The target is uroporphyrinogen-III synthase from Stappiaceae.

Target sequence: MEAPLLEFRSCPPASFGLQTVAALAVTSRRSVAVLSHHTEIELLRKLTVFAVGEATAGACRSAGFKRVFTAGGDLEALANLVCSHKAEISGRQLLYPAAADRAGDLVGLLAKMDIECRLSVVYAMEPVAGFPVDALSAVRQRRTDRILVYSRRTAEVLQDLIVSEGLEHNFSGLPVYAISQQAAEPISKMMKVHVADAPNEKALLDLALAEC

Starting minibinder: DERETLVASATPGVVLVPRNPNRSVIARRYEDEDDNPEVLSIYVRDRRDPDRPRRASYTFDDDGRVRFSADNISEREAREIAREQGLEDLLRDS

In silico complex, binder last:
Amino acid sequence: MEAPLLEFRSCPPASFGLQTVAALAVTSRRSVAVLSHHTEIELLRKLTVFAVGEATAGACRSAGFKRVFTAGGDLEALANLVCSHKAEISGRQLLYPAAADRAGDLVGLLAKMDIECRLSVVYAMEPVAGFPVDALSAVRQRRTDRILVYSRRTAEVLQDLIVSEGLEHNFSGLPVYAISQQAAEPISKMMKVHVADAPNEKALLDLALAEC
Amino acid sequence: DERETLVASATPGVVLVPRNPNRSVIARRYEDEDDNPEVLSIYVRDRRDPDRPRRASYTFDDDGRVRFSADNISEREAREIAREQGLEDLLRDS
């Protein structure tokens, strides 16, 4: 049973200020989805797009972007790709429509290459207001005996909800199986945590669902 | 960094596993924020055959095509499980 702890919220600006923008950088299909429903989409489609990798590039092409370049799948590769097109950008900005919360610092990487990158927050993954009702019922009735944790952020929200709703006794006997050590850290003081051998779902499920 | 990317986009929540079932079924959808394809993952553990966990994944590419991969489970069985979990509609768009 899934217990959603983060909610997607679209929050683009009314205008991106495209007069000063030479190109786009995108690192998530969620950003592409927000752009595709934006009132400025016809203007955005005319811009060159630097996508972090093939899945994001494919989303850009499906959304009607005409000139899409694809990096090797990480922020350093994306920054290097943008740098190889620096002359096209010079004197203007690279627009970076992105999440409110980000794992890396593309703006900082590009600043080291003398490329002006303007972050525009277009979506957020926000904590839910309360523990999902069906999941809470399952925990209170002891119908569940293990928890799988896939990210640090969701572990933090889980801990905050356990504390704020007074659920410590309901969760104290439930072992946690985390996809990585980083995902384990927020709850490791409260709960017994087992960490997968590799940061992927197969390794997590092999660990969590192995025979007792 | 790459581990953090996978974890950040894997799921918007946690998964609660049913207490001591004869058959455990986990079916969930996730999207990697940085550049992983959208995946529907199905995992079945049967206590009568514990050494042969059954796994299926449906990877959704940007053209709307679906790639199926599986260990010890037929696509027919995987689709039946998806239907039982209320997720079959995700497979119709492929």

All structures and changes in binding described here are computed predictions, not laboratory measurements.

## Positions 20, 50 and 55

What does Asn20Leu/Pro50Ile/Arg55Ser do to the starting binder, our first reference? It scores about the same, so the reference stays. Binder Arg55 gives up a salt bridge to target Asp206, but also escapes the like charge of target Lys202, while the new Leu20 meets target Leu209. Gains and losses may cancel.

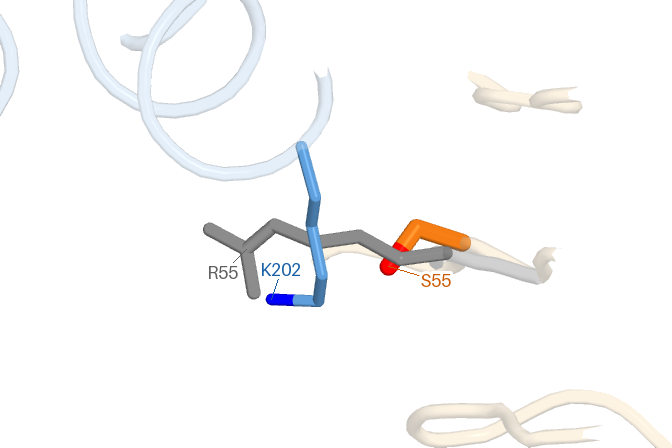
Arg55Ser near target Lys202, with the old binder laid onto the new pose; in close-ups, old side chains are gray, new ones orange and target residues blue. Throughout, dashed lines are the polar contacts of just the one model drawn; some don't hold up in repeat predictions, and the text doesn't count them.

## Positions 3 and 38

How does Arg3Lys/Glu38Gln fare? The modelled interface is essentially unchanged, and neither mutation is kept. Binder residue 3 makes no lasting contact in either form, and residue 38 merely brushes target Glu201 instead of Arg29.

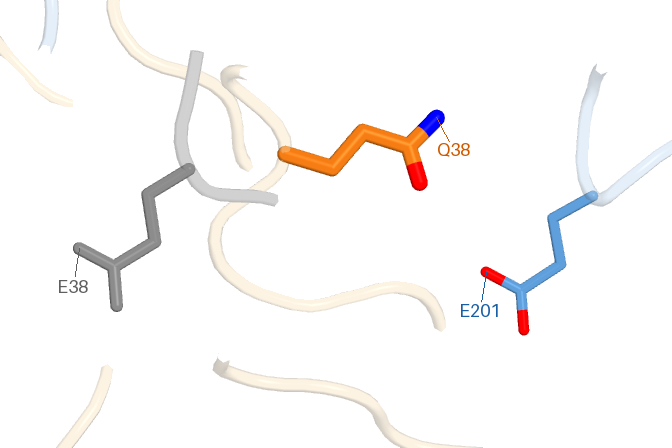
Glu38Gln near target Glu201, with the old binder overlaid on the new pose.

## Positions 10, 16 and 28

What should we expect from Ala10Arg/Leu16Glu/Arg28His? This mutant scores far below the reference and cannot be reliably placed on the target. In the reference, binder Leu16 nestles among target Met1, Ala135, Val139, Thr144 and Ile147, a largely nonpolar site where a charge is probably costly. Histidine is also unlikely to preserve binder Arg28's salt bridge to target Glu201.

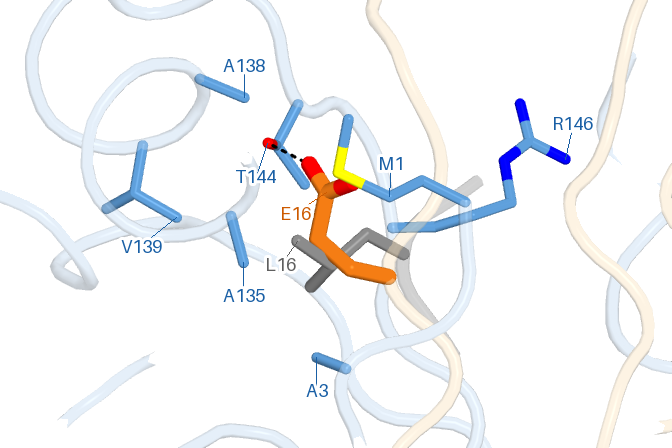
Leu16Glu among target Met1, Ala3, Ala135, Val139 and Thr144.

## Positions 4 and 7

What follows from Glu4Met/Val7Pro? The modelled interface improves, making this the new reference. Neither loop position holds a steady target contact before or after, so direct contacts do not explain the gain. The pose shifts, however: binder Ile26 reaches target Leu148, and the backbone of binder Arg29 hydrogen-bonds to target Glu2.

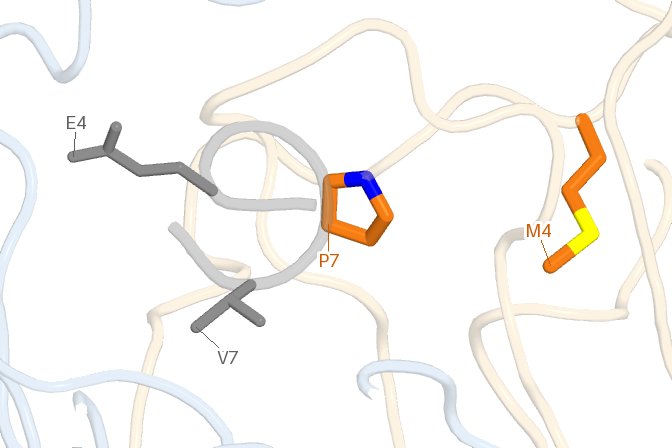
Val7Pro and Glu4Met, with the old binder overlaid on the new pose and no target residue close enough to draw.

## Positions 18, 19, 35 and 45

Where does Pro18Ile/Arg19Glu/Asp35Glu/Arg45Lys leave us? It is expected to reduce affinity sharply and is discarded. Binder Arg19 hydrogen-bonds to the backbone of the target's Arg142–Thr144 loop; glutamate loses those bonds and faces the like charge of target Asp145, a plausible cause. Binder Glu35 also loses aspartate's bonds to the target backbone at Glu54–Thr56. Binder Ile18 and Lys45 gain contacts, apparently without compensating.

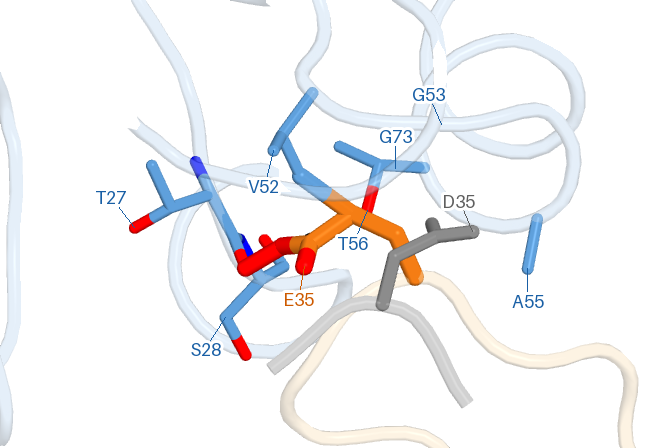
Asp35Glu beside target Val52, Gly53, Ala55 and Thr56.

## Positions 11, 14 and 53

What about Thr11Met/Val14Ile/Pro53Glu? It scores above the reference and replaces it. Binder residue 14, in the first strand, keeps its backbone bond to target Ala3 and its contacts with Leu5 and Ile147, but isoleucine also reaches target Phe131 and Leu158. Fuller nonpolar packing is the likeliest benefit, since binder Met11 only grazes the target and Glu53 lands near the like charge of target Asp206.

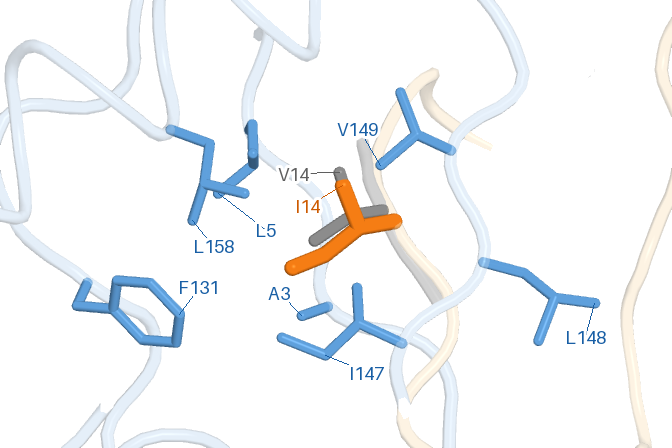
Val14Ile among target Ala3, Leu5, Phe131, Ile147 and Leu158.

## Positions 17, 35 and 47

How does the model respond to Val17Thr/Asp35Ser/Arg47Gln? The interface deteriorates greatly, so the reference stands. Binder Thr17 adds hydrogen bonds to target Asp145 and Arg146, but Ser35 lets go of the target around Val52–Thr56, and Gln47 loses arginine's bond to the backbone of target Cys212. We cannot separate these effects, but new hydrogen bonds evidently guarantee nothing.

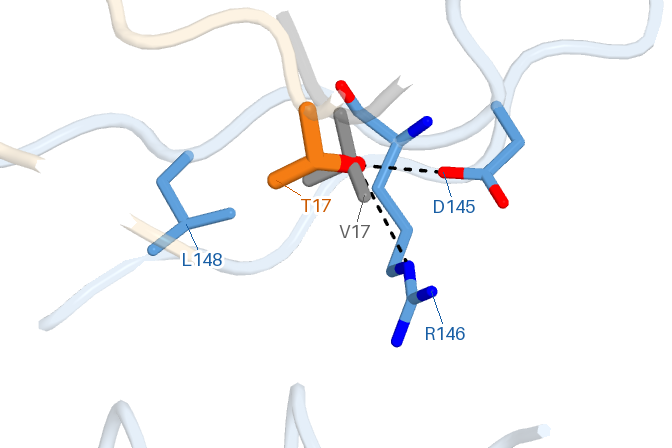
Val17Thr beside target Asp145, Arg146 and Leu148.

## Positions 10, 15 and 47

What happens with Ala10Met/Val15Ile/Arg47Met? The mutant scores below the reference and is set aside. Binder residues 10 and 47 lose hydrogen bonds to target Arg30 and Cys212, respectively. Binder Ile15 lies against target Glu2 and Leu148 rather than Tyr150, keeping its backbone pairing. Any of these changes could contribute.

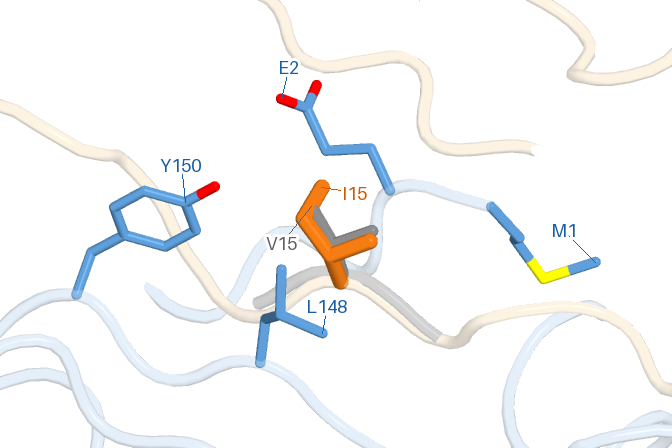
Val15Ile near target Met1, Glu2, Leu148 and Tyr150.

## Positions 4, 35 and 60

What do we get from Met4Glu/Asp35Gly/Phe60Val? It scores level with the reference and is not adopted. Binder positions 4 and 60 have little or no target contact, but Gly35 abandons aspartate's whole network around target Val52–Thr56. The pose shifts, and binder Glu33 forms a salt bridge with target Arg29. Asp35 thus appears dispensable, which argues against its loss alone explaining the earlier drops.

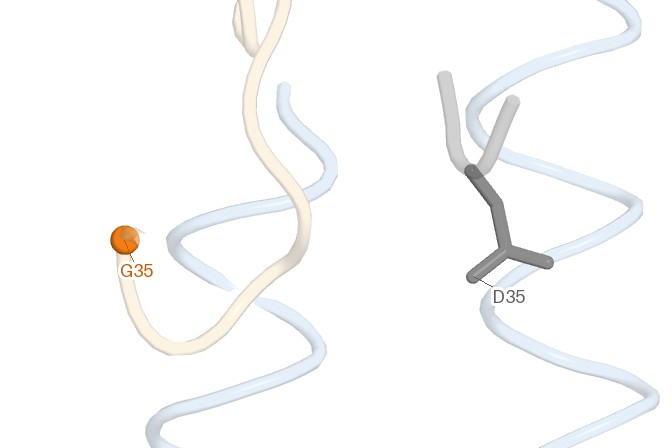
Asp35Gly, with the old binder overlaid on the new pose and no target residue within drawing range.

## Positions 15, 18, 31 and 35

What comes of Val15Ile/Pro18Leu/Glu31Asp/Asp35Gly? It is expected to enhance affinity and becomes the reference. Binder Ile15 now rests against both target Leu148 and Tyr150, and Leu18 against target Met1. As the pose shifts, binder Arg28 gains a salt bridge to target Glu2. Meanwhile, binder Asp31 loses glutamate's salt bridges to target Arg29 and Arg30, and Gly35 disengages. Tighter packing along the first strand may outweigh these losses, though Val15Ile also appeared in a poorer mutant and cannot take sole credit.

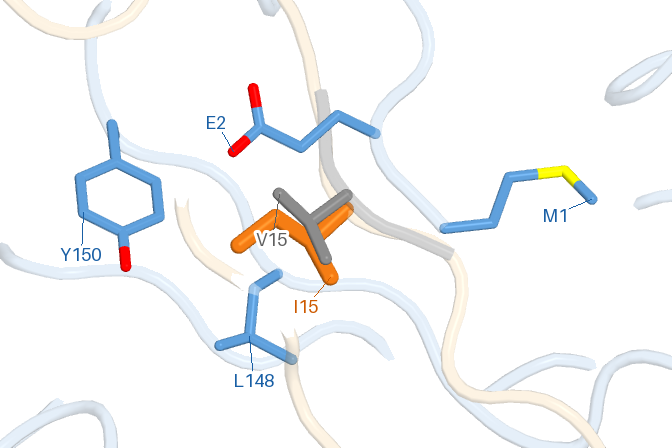
Val15Ile with target Met1, Glu2, Leu148 and Tyr150.

## Positions 15 and 16

How does Ile15Glu/Leu16Met compare? The modelled interface deteriorates, and we keep the reference. Binder Glu15 brings negative charge close to target Glu2, and in the shifted pose binder Arg28 loses its salt bridge to that residue. Binder Met16 gives up leucine's packing against target Met1 and Ile147. Backbone pairing survives at both positions, which suggests that the side chains are responsible.

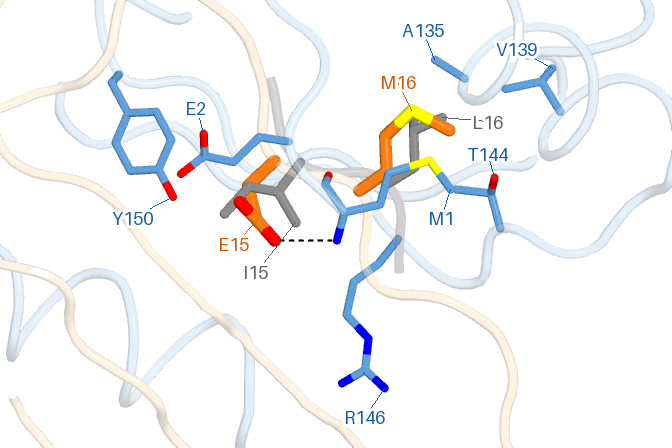
Leu16Met and Ile15Glu near target Met1, Glu2, Val139, Thr144 and Tyr150.

## Positions 16, 18, 32 and 33

What is the effect of Leu16Phe/Leu18Ile/Asp32Leu/Glu33Tyr? This mutant scores below the reference and is dropped. Binder Phe16 reaches further, to target Ala3 and Phe171, but the pose shifts and binder Ile15 loses its packing with target Leu148, so the ring may be too bulky. Binder Ile18 still touches target Met1 and Leu32 meets target Arg29, while Tyr33 loses a backbone bond to target Arg30.

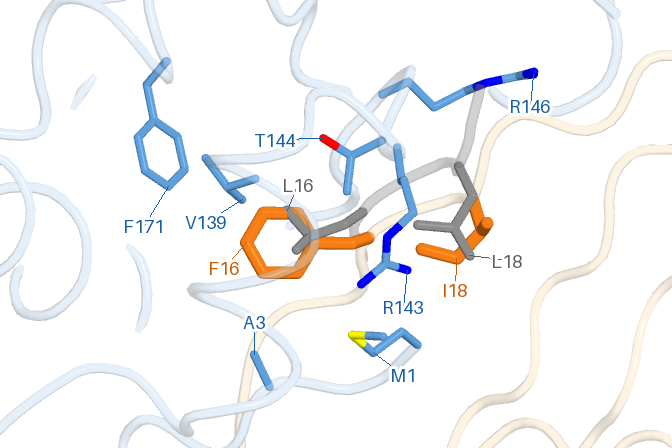
Leu16Phe and Leu18Ile near target Met1, Ala3, Val139, Thr144 and Phe171.

## Positions 12 and 13

What does Pro12Glu/Gly13Arg bring? Predicted affinity holds steady, and so does the reference. Binder Glu12 keeps the backbone bonds to target Leu5 and Leu6 and adds a salt bridge to target Arg30, while binder Arg13 pairs with target Glu2. Such pairs may barely repay the cost of shedding water, and binder Met11 and Arg19 lose some packing.

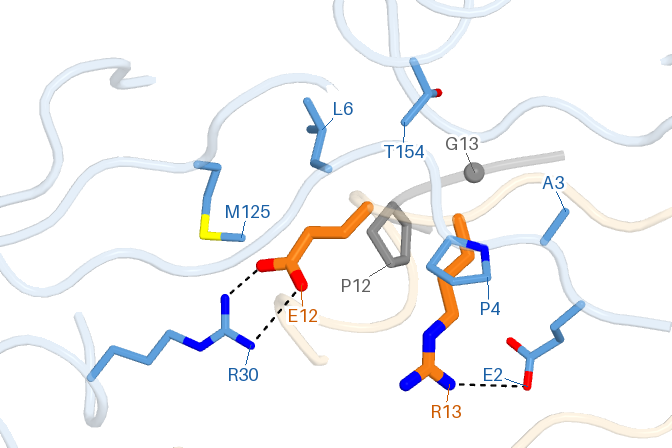
Pro12Glu and Gly13Arg near target Glu2, Leu6, Arg30 and Met125.

## Positions 6, 34 and 45

Where does Leu6Thr/Asp34Glu/Arg45Trp land? It scores far below the reference and is not kept. Binder positions 6 and 34 make no steady target contact in either form, so suspicion falls on position 45, in the third strand. Tryptophan spreads across target Leu209, Ala210 and Cys212 but forfeits arginine's salt bridge to Asp206. Charge may matter more here than added surface.

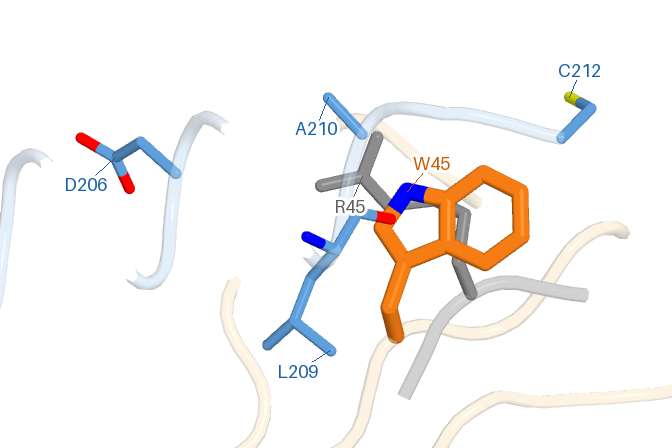
Arg45Trp beside target Asp206, Leu209, Ala210 and Cys212.

## Positions 14, 15, 18 and 26

And Ile14Val/Ile15Val/Leu18Val/Ile26Leu? Affinity is expected to fall, so the reference remains. Each mutation gives up some nonpolar packing: binder residue 14 with target Leu158, residue 15 with Leu148, residue 18 with Met1, and residue 26 with Leu209. These small retreats probably add up.

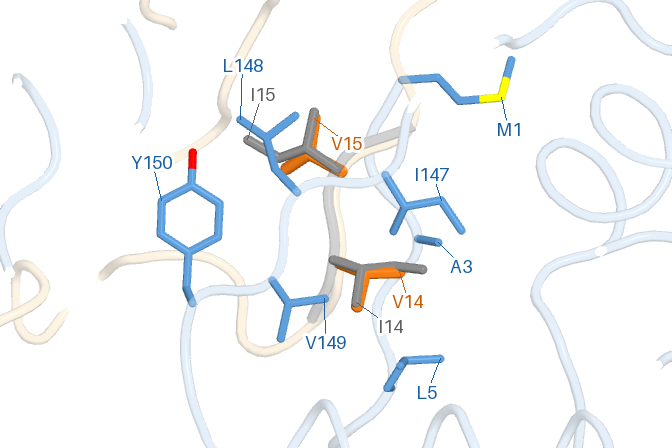
Ile14Val and Ile15Val near target Leu5, Ile147, Leu148 and Tyr150.

## Positions 11, 14, 41 and 85

How does Met11Pro/Ile14Val/Ser41Glu/Gln85Ala turn out? The modelled interface deteriorates severely, and the mutant is rejected. Binder Val14 again falls short of target Leu158, Pro11 loses contact with target Glu2, and Ala85, in the helix, cannot make glutamine's hydrogen bond to the backbone of target Met1. Binder residue 41 stays clear of the target. These modest losses may not fully explain so large a drop.

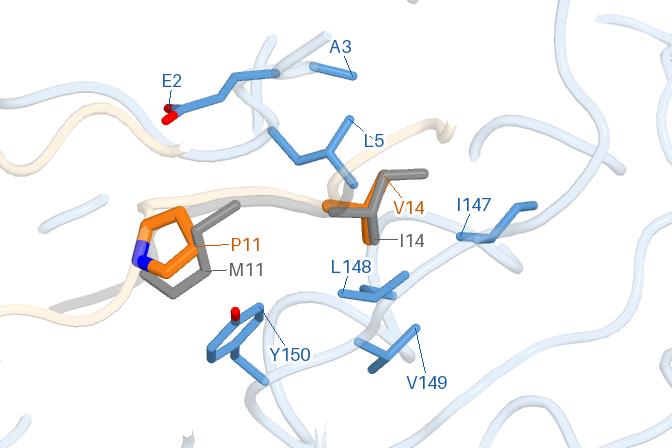
Ile14Val and Met11Pro near target Glu2, Leu5, Ile147 and Tyr150.

## Positions 16, 35, 45 and 85

What do we see with Leu16Tyr/Gly35Ala/Arg45Pro/Gln85Arg? It scores far below the reference, with no trustworthy placement on the target, and is discarded. Tyrosine may crowd the site that binder Leu16 fills. Proline at binder position 45 removes the charge that pairs with target Asp206 and could disrupt its strand, while Arg85 replaces the glutamine bonded to target Met1. No single cause can be isolated.

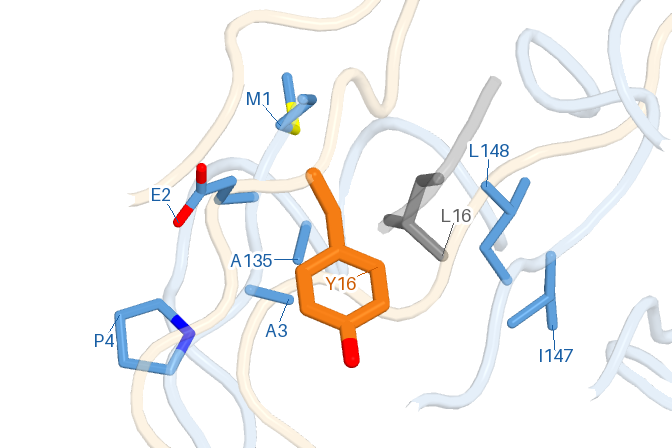
Leu16Tyr near target Met1, Ala3, Ala135 and Ile147, with the mutant overlaid on the reference pose.

## What this target wants

The best design carries Glu4Met/Val7Pro/Thr11Met/Val14Ile/Val15Ile/Pro18Leu/Glu31Asp/Asp35Gly/Pro53Glu. It scores far above the starting binder, and its interface is predicted with confidence.

Final sequence: DERMTLPASAMPGIILVLRNPNRSVIARRYDDEDGNPEVLSIYVRDRRDPDRERRASYTFDDDGRVRFSADNISEREAREIAREQGLEDLLRDS

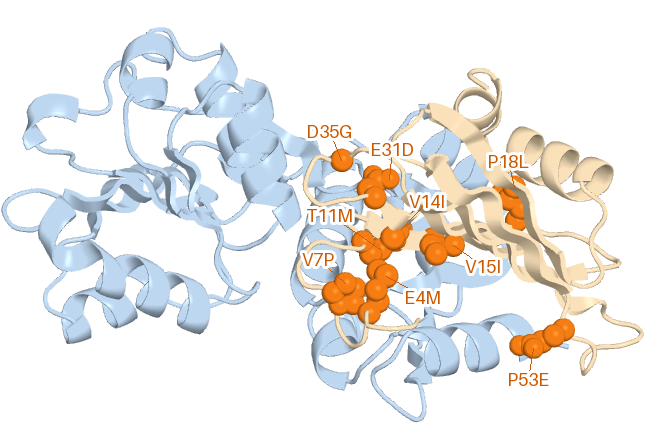
The final complex, with the target pale blue, the binder pale orange and side chains that differ from the start as orange spheres.

The predictions favor a binder whose residues 12–19 pair, backbone to backbone, with the target's Met1–Leu6 and Arg143–Leu148 stretches. Aliphatic side chains suit this strand: Ile14 reaching target Leu158, Ile15 against Leu148 and Tyr150, Leu16 by Val139 and Ile147, Val17 against Arg146, and Leu18 against Met1. Binder Ile26 and Tyr43 extend the packing to target Leu205.

Around this core, the predictions favor keeping binder Arg19 for the target's Arg142–Thr144 backbone, Arg28 for Glu2 and Glu201, Arg45 for Asp206, and Gln85 for Met1. Binder Asp35 and Arg55 appear expendable.

Since mutations always came in groups, these preferences are inferences. The models argue against acidic residues at binder positions 15, 16 and 19, against replacing Leu16 even with methionine or an aromatic ring, against shortening Ile14, and against trading Arg45's charge for bulk.